User: The target is a ubiquitin-like domain-containing protein from Rhamnella rubrinervis.

Target sequence: MEVPGPASFLQEKQKIKEIANVEEDRNPVLQPRDPKVSIVAKSSNREDEPINVRETQSAAHLRNKISRRWGIFPPSKITLTRLFHAMEDDHLLSDYYVCEGAEVNVVVHVSPR

Starting minibinder: MSAREFDLTEAEFAEARRFVRRRLGPNPSEEMFREVMRYFAWKIRPRRAAREARRLGLPPGAQ

The two are predicted to dock like this:
Amino acid sequence: MEVPGPASFLQEKQKIKEIANVEEDRNPVLQPRDPKVSIVAKSSNREDEPINVRETQSAAHLRNKISRRWGIFPPSKITLTRLFHAMEDDHLLSDYYVCEGAEVNVVVHVSPR
Amino acid sequence: MSAREFDLTEAEFAEARRFVRRRLGPNPSEEMFREVMRYFAWKIRPRRAAREARRLGLPPGAQ
Repeated sequence: MEVPGPASFLQEKQKIKEIANVEEDRNPVLQPRDPKVSIVAKSSNREDEPINVRETQSAAHLRNKISRRWGIFPPSKITLTRLFHAMEDDHLLSDYYVCEGAEVNVVVHVSPR
Repeated sequence: MSAREFDLTEAEFAEARRFVRRRLGPNPSEEMFREVMRYFAWKIRPRRAAREARRLGLPPGAQ
């Protein structure tokens, strides 16, 4: 799904997390709350690159980070996908199941000049 | 696909599989199912580790 569905999709994701009891009845854990994770930015014409993110950051944050690191301007030339879904700027990385070692495909829109 | 692959207990695995199956519908690709299961396992394991540390009297984050 390249675009998340209606608001019920986001509500269901919140419900799933609650039902999975991932955050229920917790004291501070061994792992930091909202840990920095290393994802792999994959592109057809660049070597894989590890990038540190937190799952609570937006897809826009990651796109801008890649834009700066790769010197690709404007950032709108970049489309991020994960698991065959285009990542929307106003959604969190957690909406795309981003965790340690997650692969994010980077598509750079190239125009002839 | 097994609980051992994701380092989950059988109960955790059964619950997570149920949630992921409900979330992704009846016919998710193997790749999607596995990656969403990996995400939930990544969320669950630290909670289990914290509960074990409390049981042993260790401070949080000291493992």

Model: Every structure and outcome here is predicted, with no binding measurements behind it.

User: What does M32K/R38Q do in the first trial?

Model: It ranks far lower than the starting design, our baseline. In helix 2, the binder's Met32 packs against target Leu83, while its Arg38 hydrogen-bonds to the target's Glu100 backbone near the like-charged Arg82. The variant has no reliable pose. Lysine may suit the greasy Leu83 poorly, but either mutation could be responsible.

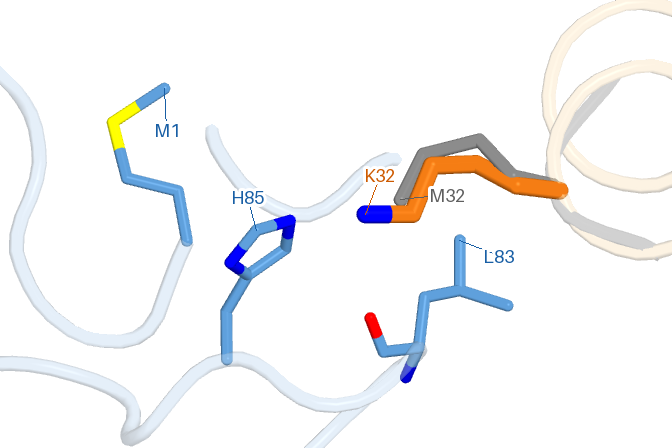
M32K near target Leu83 and His85, with the old side chain gray, the new one orange and target residues blue. Each close-up shows one of several predicted models, with close polar atoms joined by dashes; the discussion ignores those that don't recur across predictions.

User: What about F19L/R22K/Y39G?

Model: This is expected to be a much weaker binder, with no dependable placement. In the baseline, Phe19 grazes target Ile16, Arg22 pairs with target Glu12, and Tyr39 hydrogen-bonds to target Glu55 while packing against Tyr97, Val98 and Cys99. Losing that ring is a plausible cause.

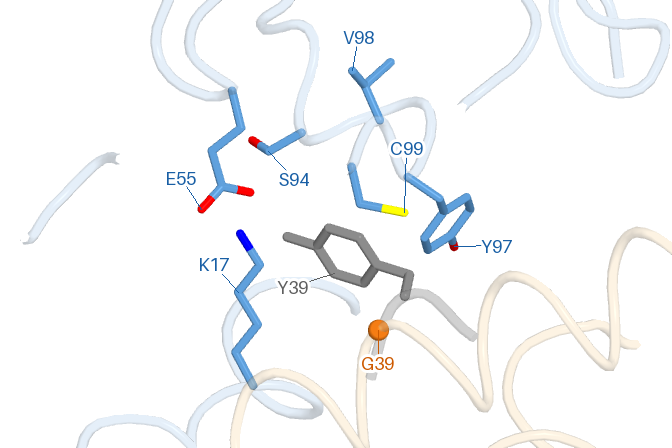
Y39G with target Glu55, Tyr97, Val98 and Cys99.

User: And E31D/R38K/A50P?

Model: It ranks lower. Binder position 31 has no steady contact either way, Lys38 only brushes target Cys99 and Gly101, and Pro50 loses alanine's light touch on target Val29 and Leu30. Proline may also distort helix 2.

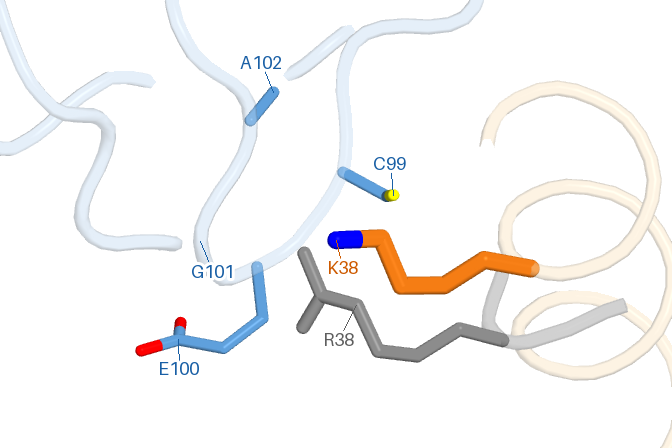
R38K beside target Cys99, Glu100 and Gly101.

User: How does F19N/R38K fare?

Model: It ranks far higher and becomes the baseline. The binder shifts: its Asn19 and Phe40 leave target Ile16, its Glu31 packs against target Phe84, and Lys38 grazes target Cys99. Less repulsion from target Arg82 may help, but R38K also appeared in the previous trial, so neither mutation earns sole credit.

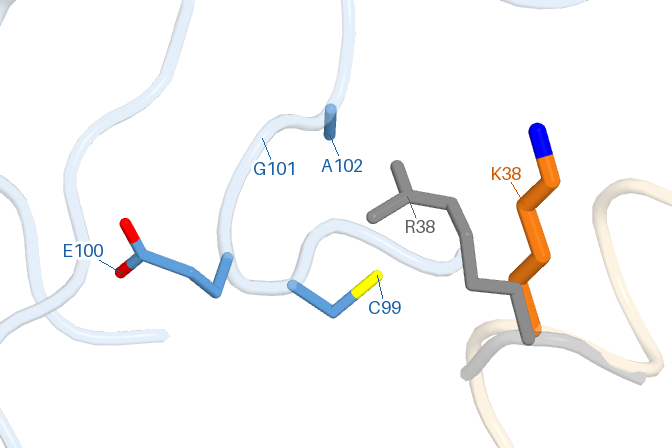
R38K with target Cys99 and Glu100.

User: What happens with E35R?

Model: A much weaker binder is expected. The binder's Glu35 forms a salt bridge with target Arg82 and rests against Leu83. Arginine probably turns that attraction into repulsion, and no reliable pose emerges.

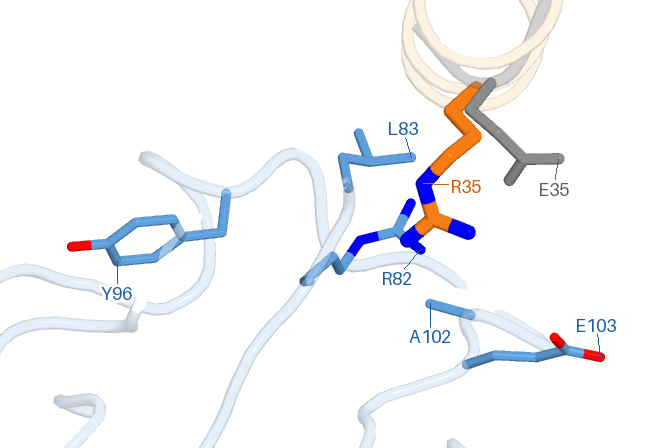
E35R near target Arg82 and Leu83.

User: And R23E/K38D?

Model: The pair ranks far lower. Glu23 keeps arginine's packing on target Tyr97 and adds a hydrogen bond, while Asp38 still grazes target Cys99. These contacts don't explain the drop, though both new acids may be unwelcome near the target's Glu12 and Glu100.

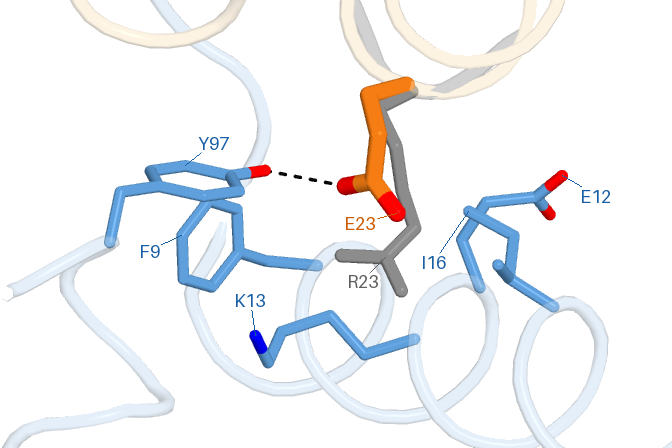
R23E with target Glu12 and Tyr97.

User: What does R23S/M32L/Y39K give?

Model: It is expected to be a far weaker binder, with no trustworthy pose. The binder's Arg23 and Tyr39 both lean on target Tyr97, and Met32 on Leu83. Lysine likely cannot replace the tyrosine's flat ring, although the effects can't be separated.

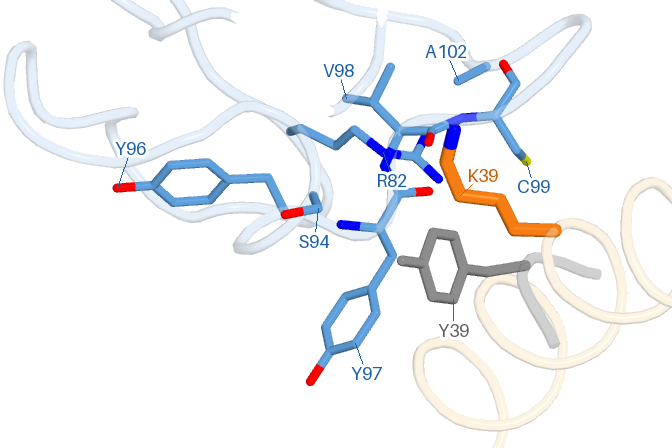
Y39K beside target Tyr97, Val98 and Cys99.

User: How about P46N?

Model: This ranks higher and is carried forward. The binder shifts, trading Pro46's faint contact with target Gln31 for Asn46's equally faint one with Pro35. That explains little, but removing a proline may let helix 2 settle better.

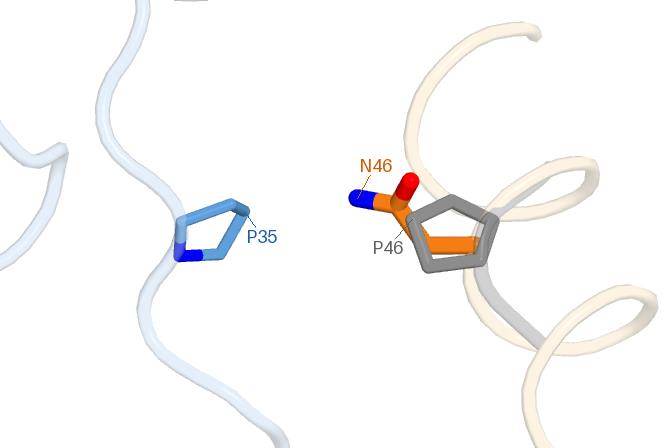
P46N beside target Pro35.

User: And V20T/R54A/L58I?

Model: It ranks about level, so the baseline stays. None of the original side chains holds the target steadily. Thr20 stays clear, while Ala54 and the loop residue Ile58 merely skim target Leu30.

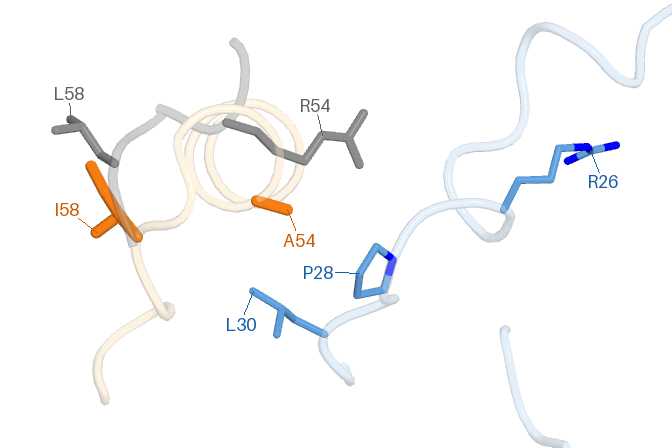
L58I and R54A near target Pro28 and Leu30.

User: What comes of E35D/F40V/K43V?

Model: It ranks far lower and cannot be placed reliably. The binder's shorter Asp35 may struggle to reach target Arg82, and Val43 cannot keep lysine's salt bridge to target Glu55. Phe40 only grazes target Tyr97 in the baseline, so the charged pairs are likelier causes.

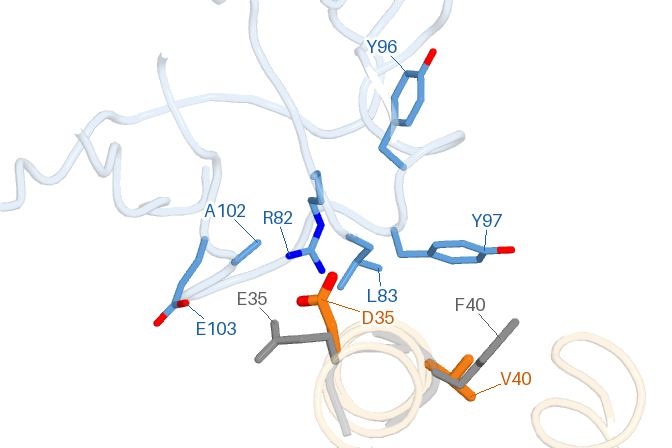
E35D and F40V with target Arg82, Leu83 and Tyr97.

User: And Y39Q?

Model: Expect a much weaker binder, without a dependable pose. Glutamine can donate a hydrogen bond, as Tyr39 does to target Glu55, but has no ring to lay against target Tyr97, Val98 and Cys99. This single mutation suggests that polarity alone is insufficient.

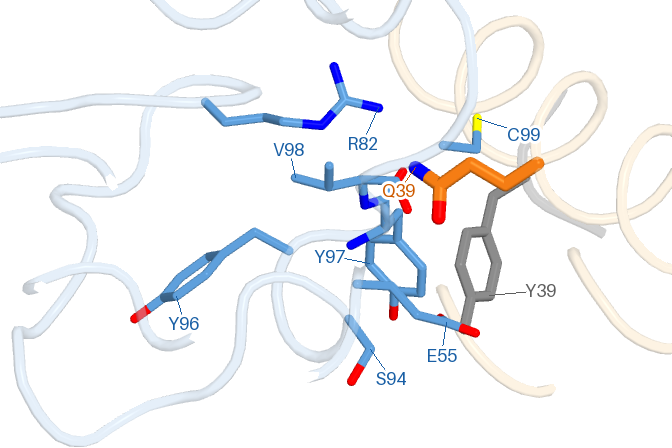
Y39Q with target Glu55, Tyr97, Val98 and Cys99.

User: What about R54A/L58I?

Model: The ranking is essentially unchanged, and the baseline stands. Binder position 54 has no steady contact before or after, and Ile58 gains just a light touch on target Pro28.

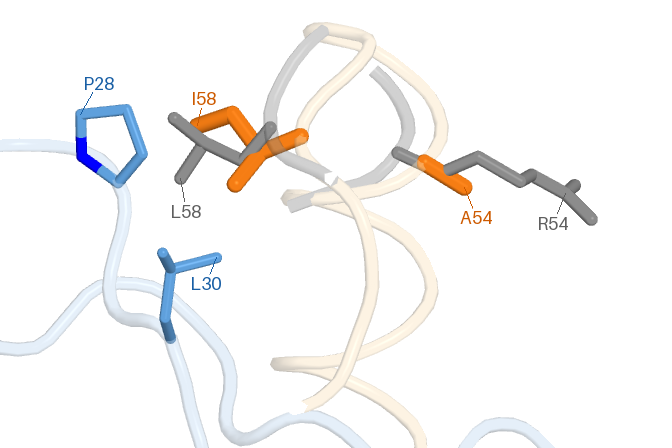
L58I and R54A with target Pro28 and Leu30.

User: How does R23S/F40Y/K43R do?

Model: It ranks lower. Ser23 packs against target Tyr97, which arginine now only grazes, and Tyr40 brushes it as phenylalanine does. Arg43 keeps the salt bridge to target Glu55 and adds one to Glu24. The pose shifts, but these contacts leave the decline unexplained.

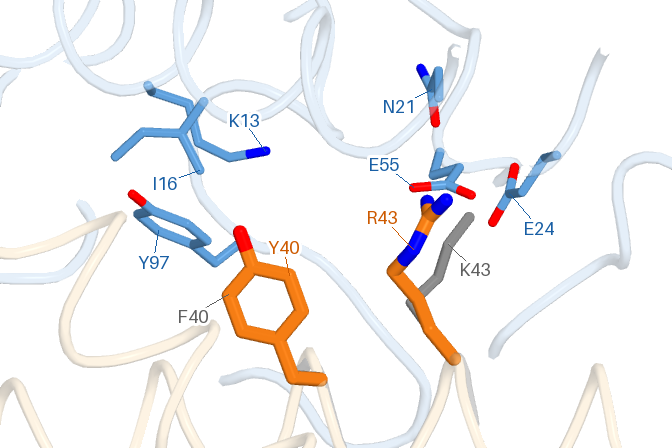
K43R and F40Y with target Glu24, Glu55 and Tyr97.

User: And R23A/M32L/Y39W?

Model: A far weaker binder is expected. Trp39 keeps target Tyr97 but loses Glu55, Val98 and Cys99, and Leu32 only skims target Leu83, Phe9 and Glu12. The binder's Ala23, Trp39 and Phe40 now pack on target Ile16. Tryptophan may be too bulky for tyrosine's site, and the new packing apparently doesn't compensate.

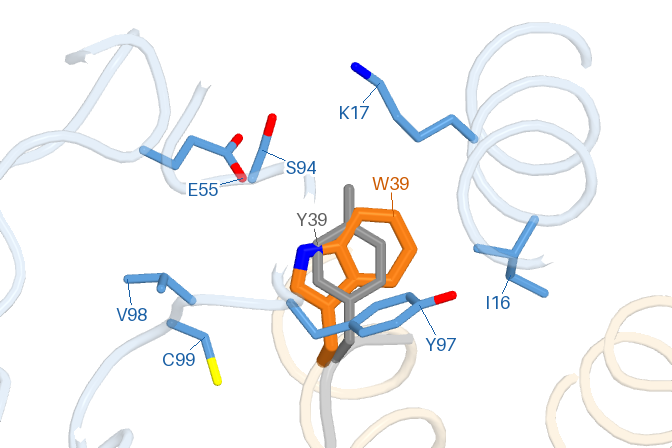
Y39W with target Ile16, Glu55 and Tyr97.

User: What does S29A/R54A change?

Model: It ranks much the same and is not kept. Binder loop position 29 stays off the target. Ala54 comes to brush target Leu30 and the binder's Pro60 packs against it, without evident benefit.

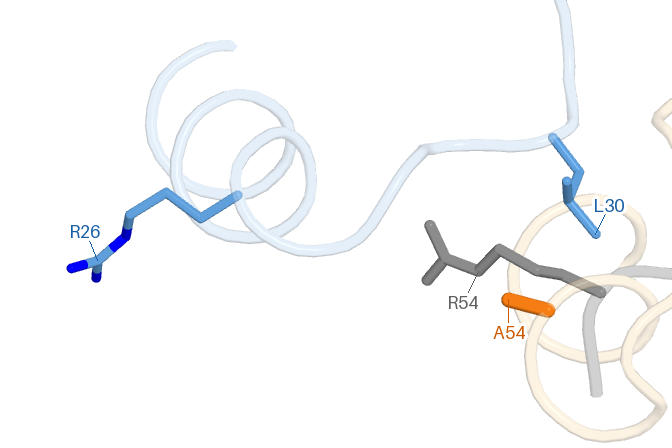
R54A near target Arg26 and Leu30.

User: And R23F?

Model: It is expected to be a weaker binder. Phe23, in helix 1, packs against target Phe9, Lys13, Ile16 and Tyr97, where arginine only grazes Tyr97. Despite gains at binder Met32 and Glu35, the shift pulls binder Val36 off Tyr97 and costs Tyr39 its hold on target Glu55 and Val98. Those losses probably outweigh the extra packing.

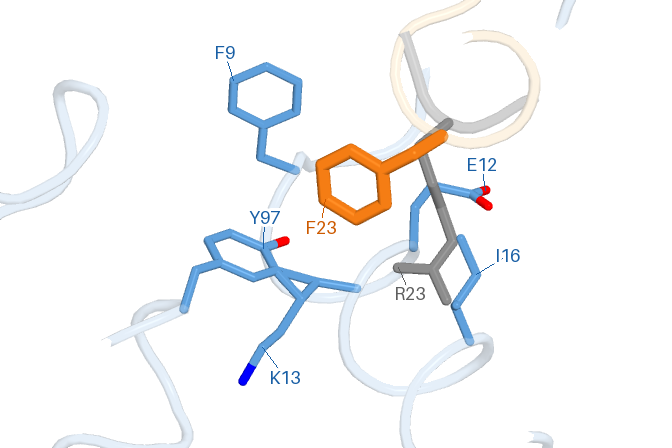
R23F with target Phe9, Lys13, Ile16 and Tyr97.

User: What about V20T/A50L/R54A?

Model: This ranks higher and becomes the baseline. Binder positions 20 and 54 still lack steady contacts, but Leu50 packs against target Gln31 and Arg33, beyond alanine's reach, and the binder's Gln63 settles on target Pro32. V20T and R54A changed little in earlier combinations, which points to A50L without isolating it.

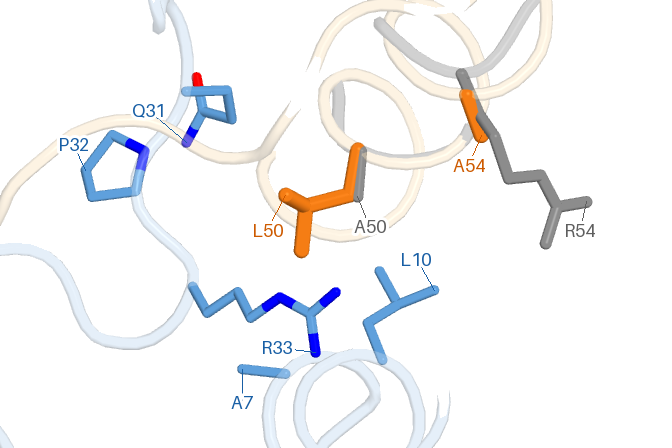
A50L and R54A near target Gln31, Pro32 and Arg33.

User: Which design is best overall?

Model: The one carrying F19N/V20T/R38K/P46N/A50L/R54A, which ranks far higher than the start and has a confidently predicted interface.

Final sequence: MSAREFDLTEAEFAEARRNTRRRLGPNPSEEMFREVMKYFAWKIRNRRALREAARLGLPPGAQ

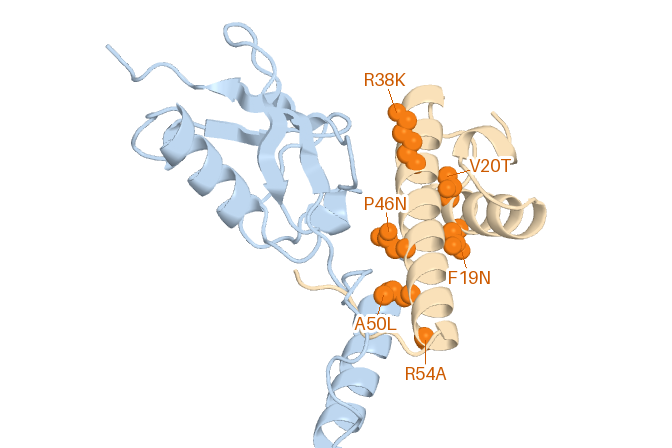
The final complex, with the target pale blue, the binder pale orange and side chains that differ from the start as orange spheres.

User: What does this target want from a binder?

Model: The predictions favor an interface carried by helix 2. Binder position 39 wants tyrosine, with its ring against target Tyr97, Val98 and Cys99 and its hydroxyl toward Glu55. Position 35 wants glutamate facing target Arg82, and Lys43 supplies a positive partner for Glu55. Around them, the binder's Met32 covers target Leu83, Glu31 rests on Phe84, Val36 and Arg23 meet Tyr97, and Trp42 lies against Val37, Glu55 and Cys99, though Val36 and Trp42 were never varied.

The predictions also favor asparagine over proline at binder position 46 and, within combinations, Asn19 with Lys38, and Leu50 against the target loop around Gln31. Avoid replacing Tyr39, placing a positive charge at position 35, or adding bulk at position 23 that draws helix 2 away from its contacts.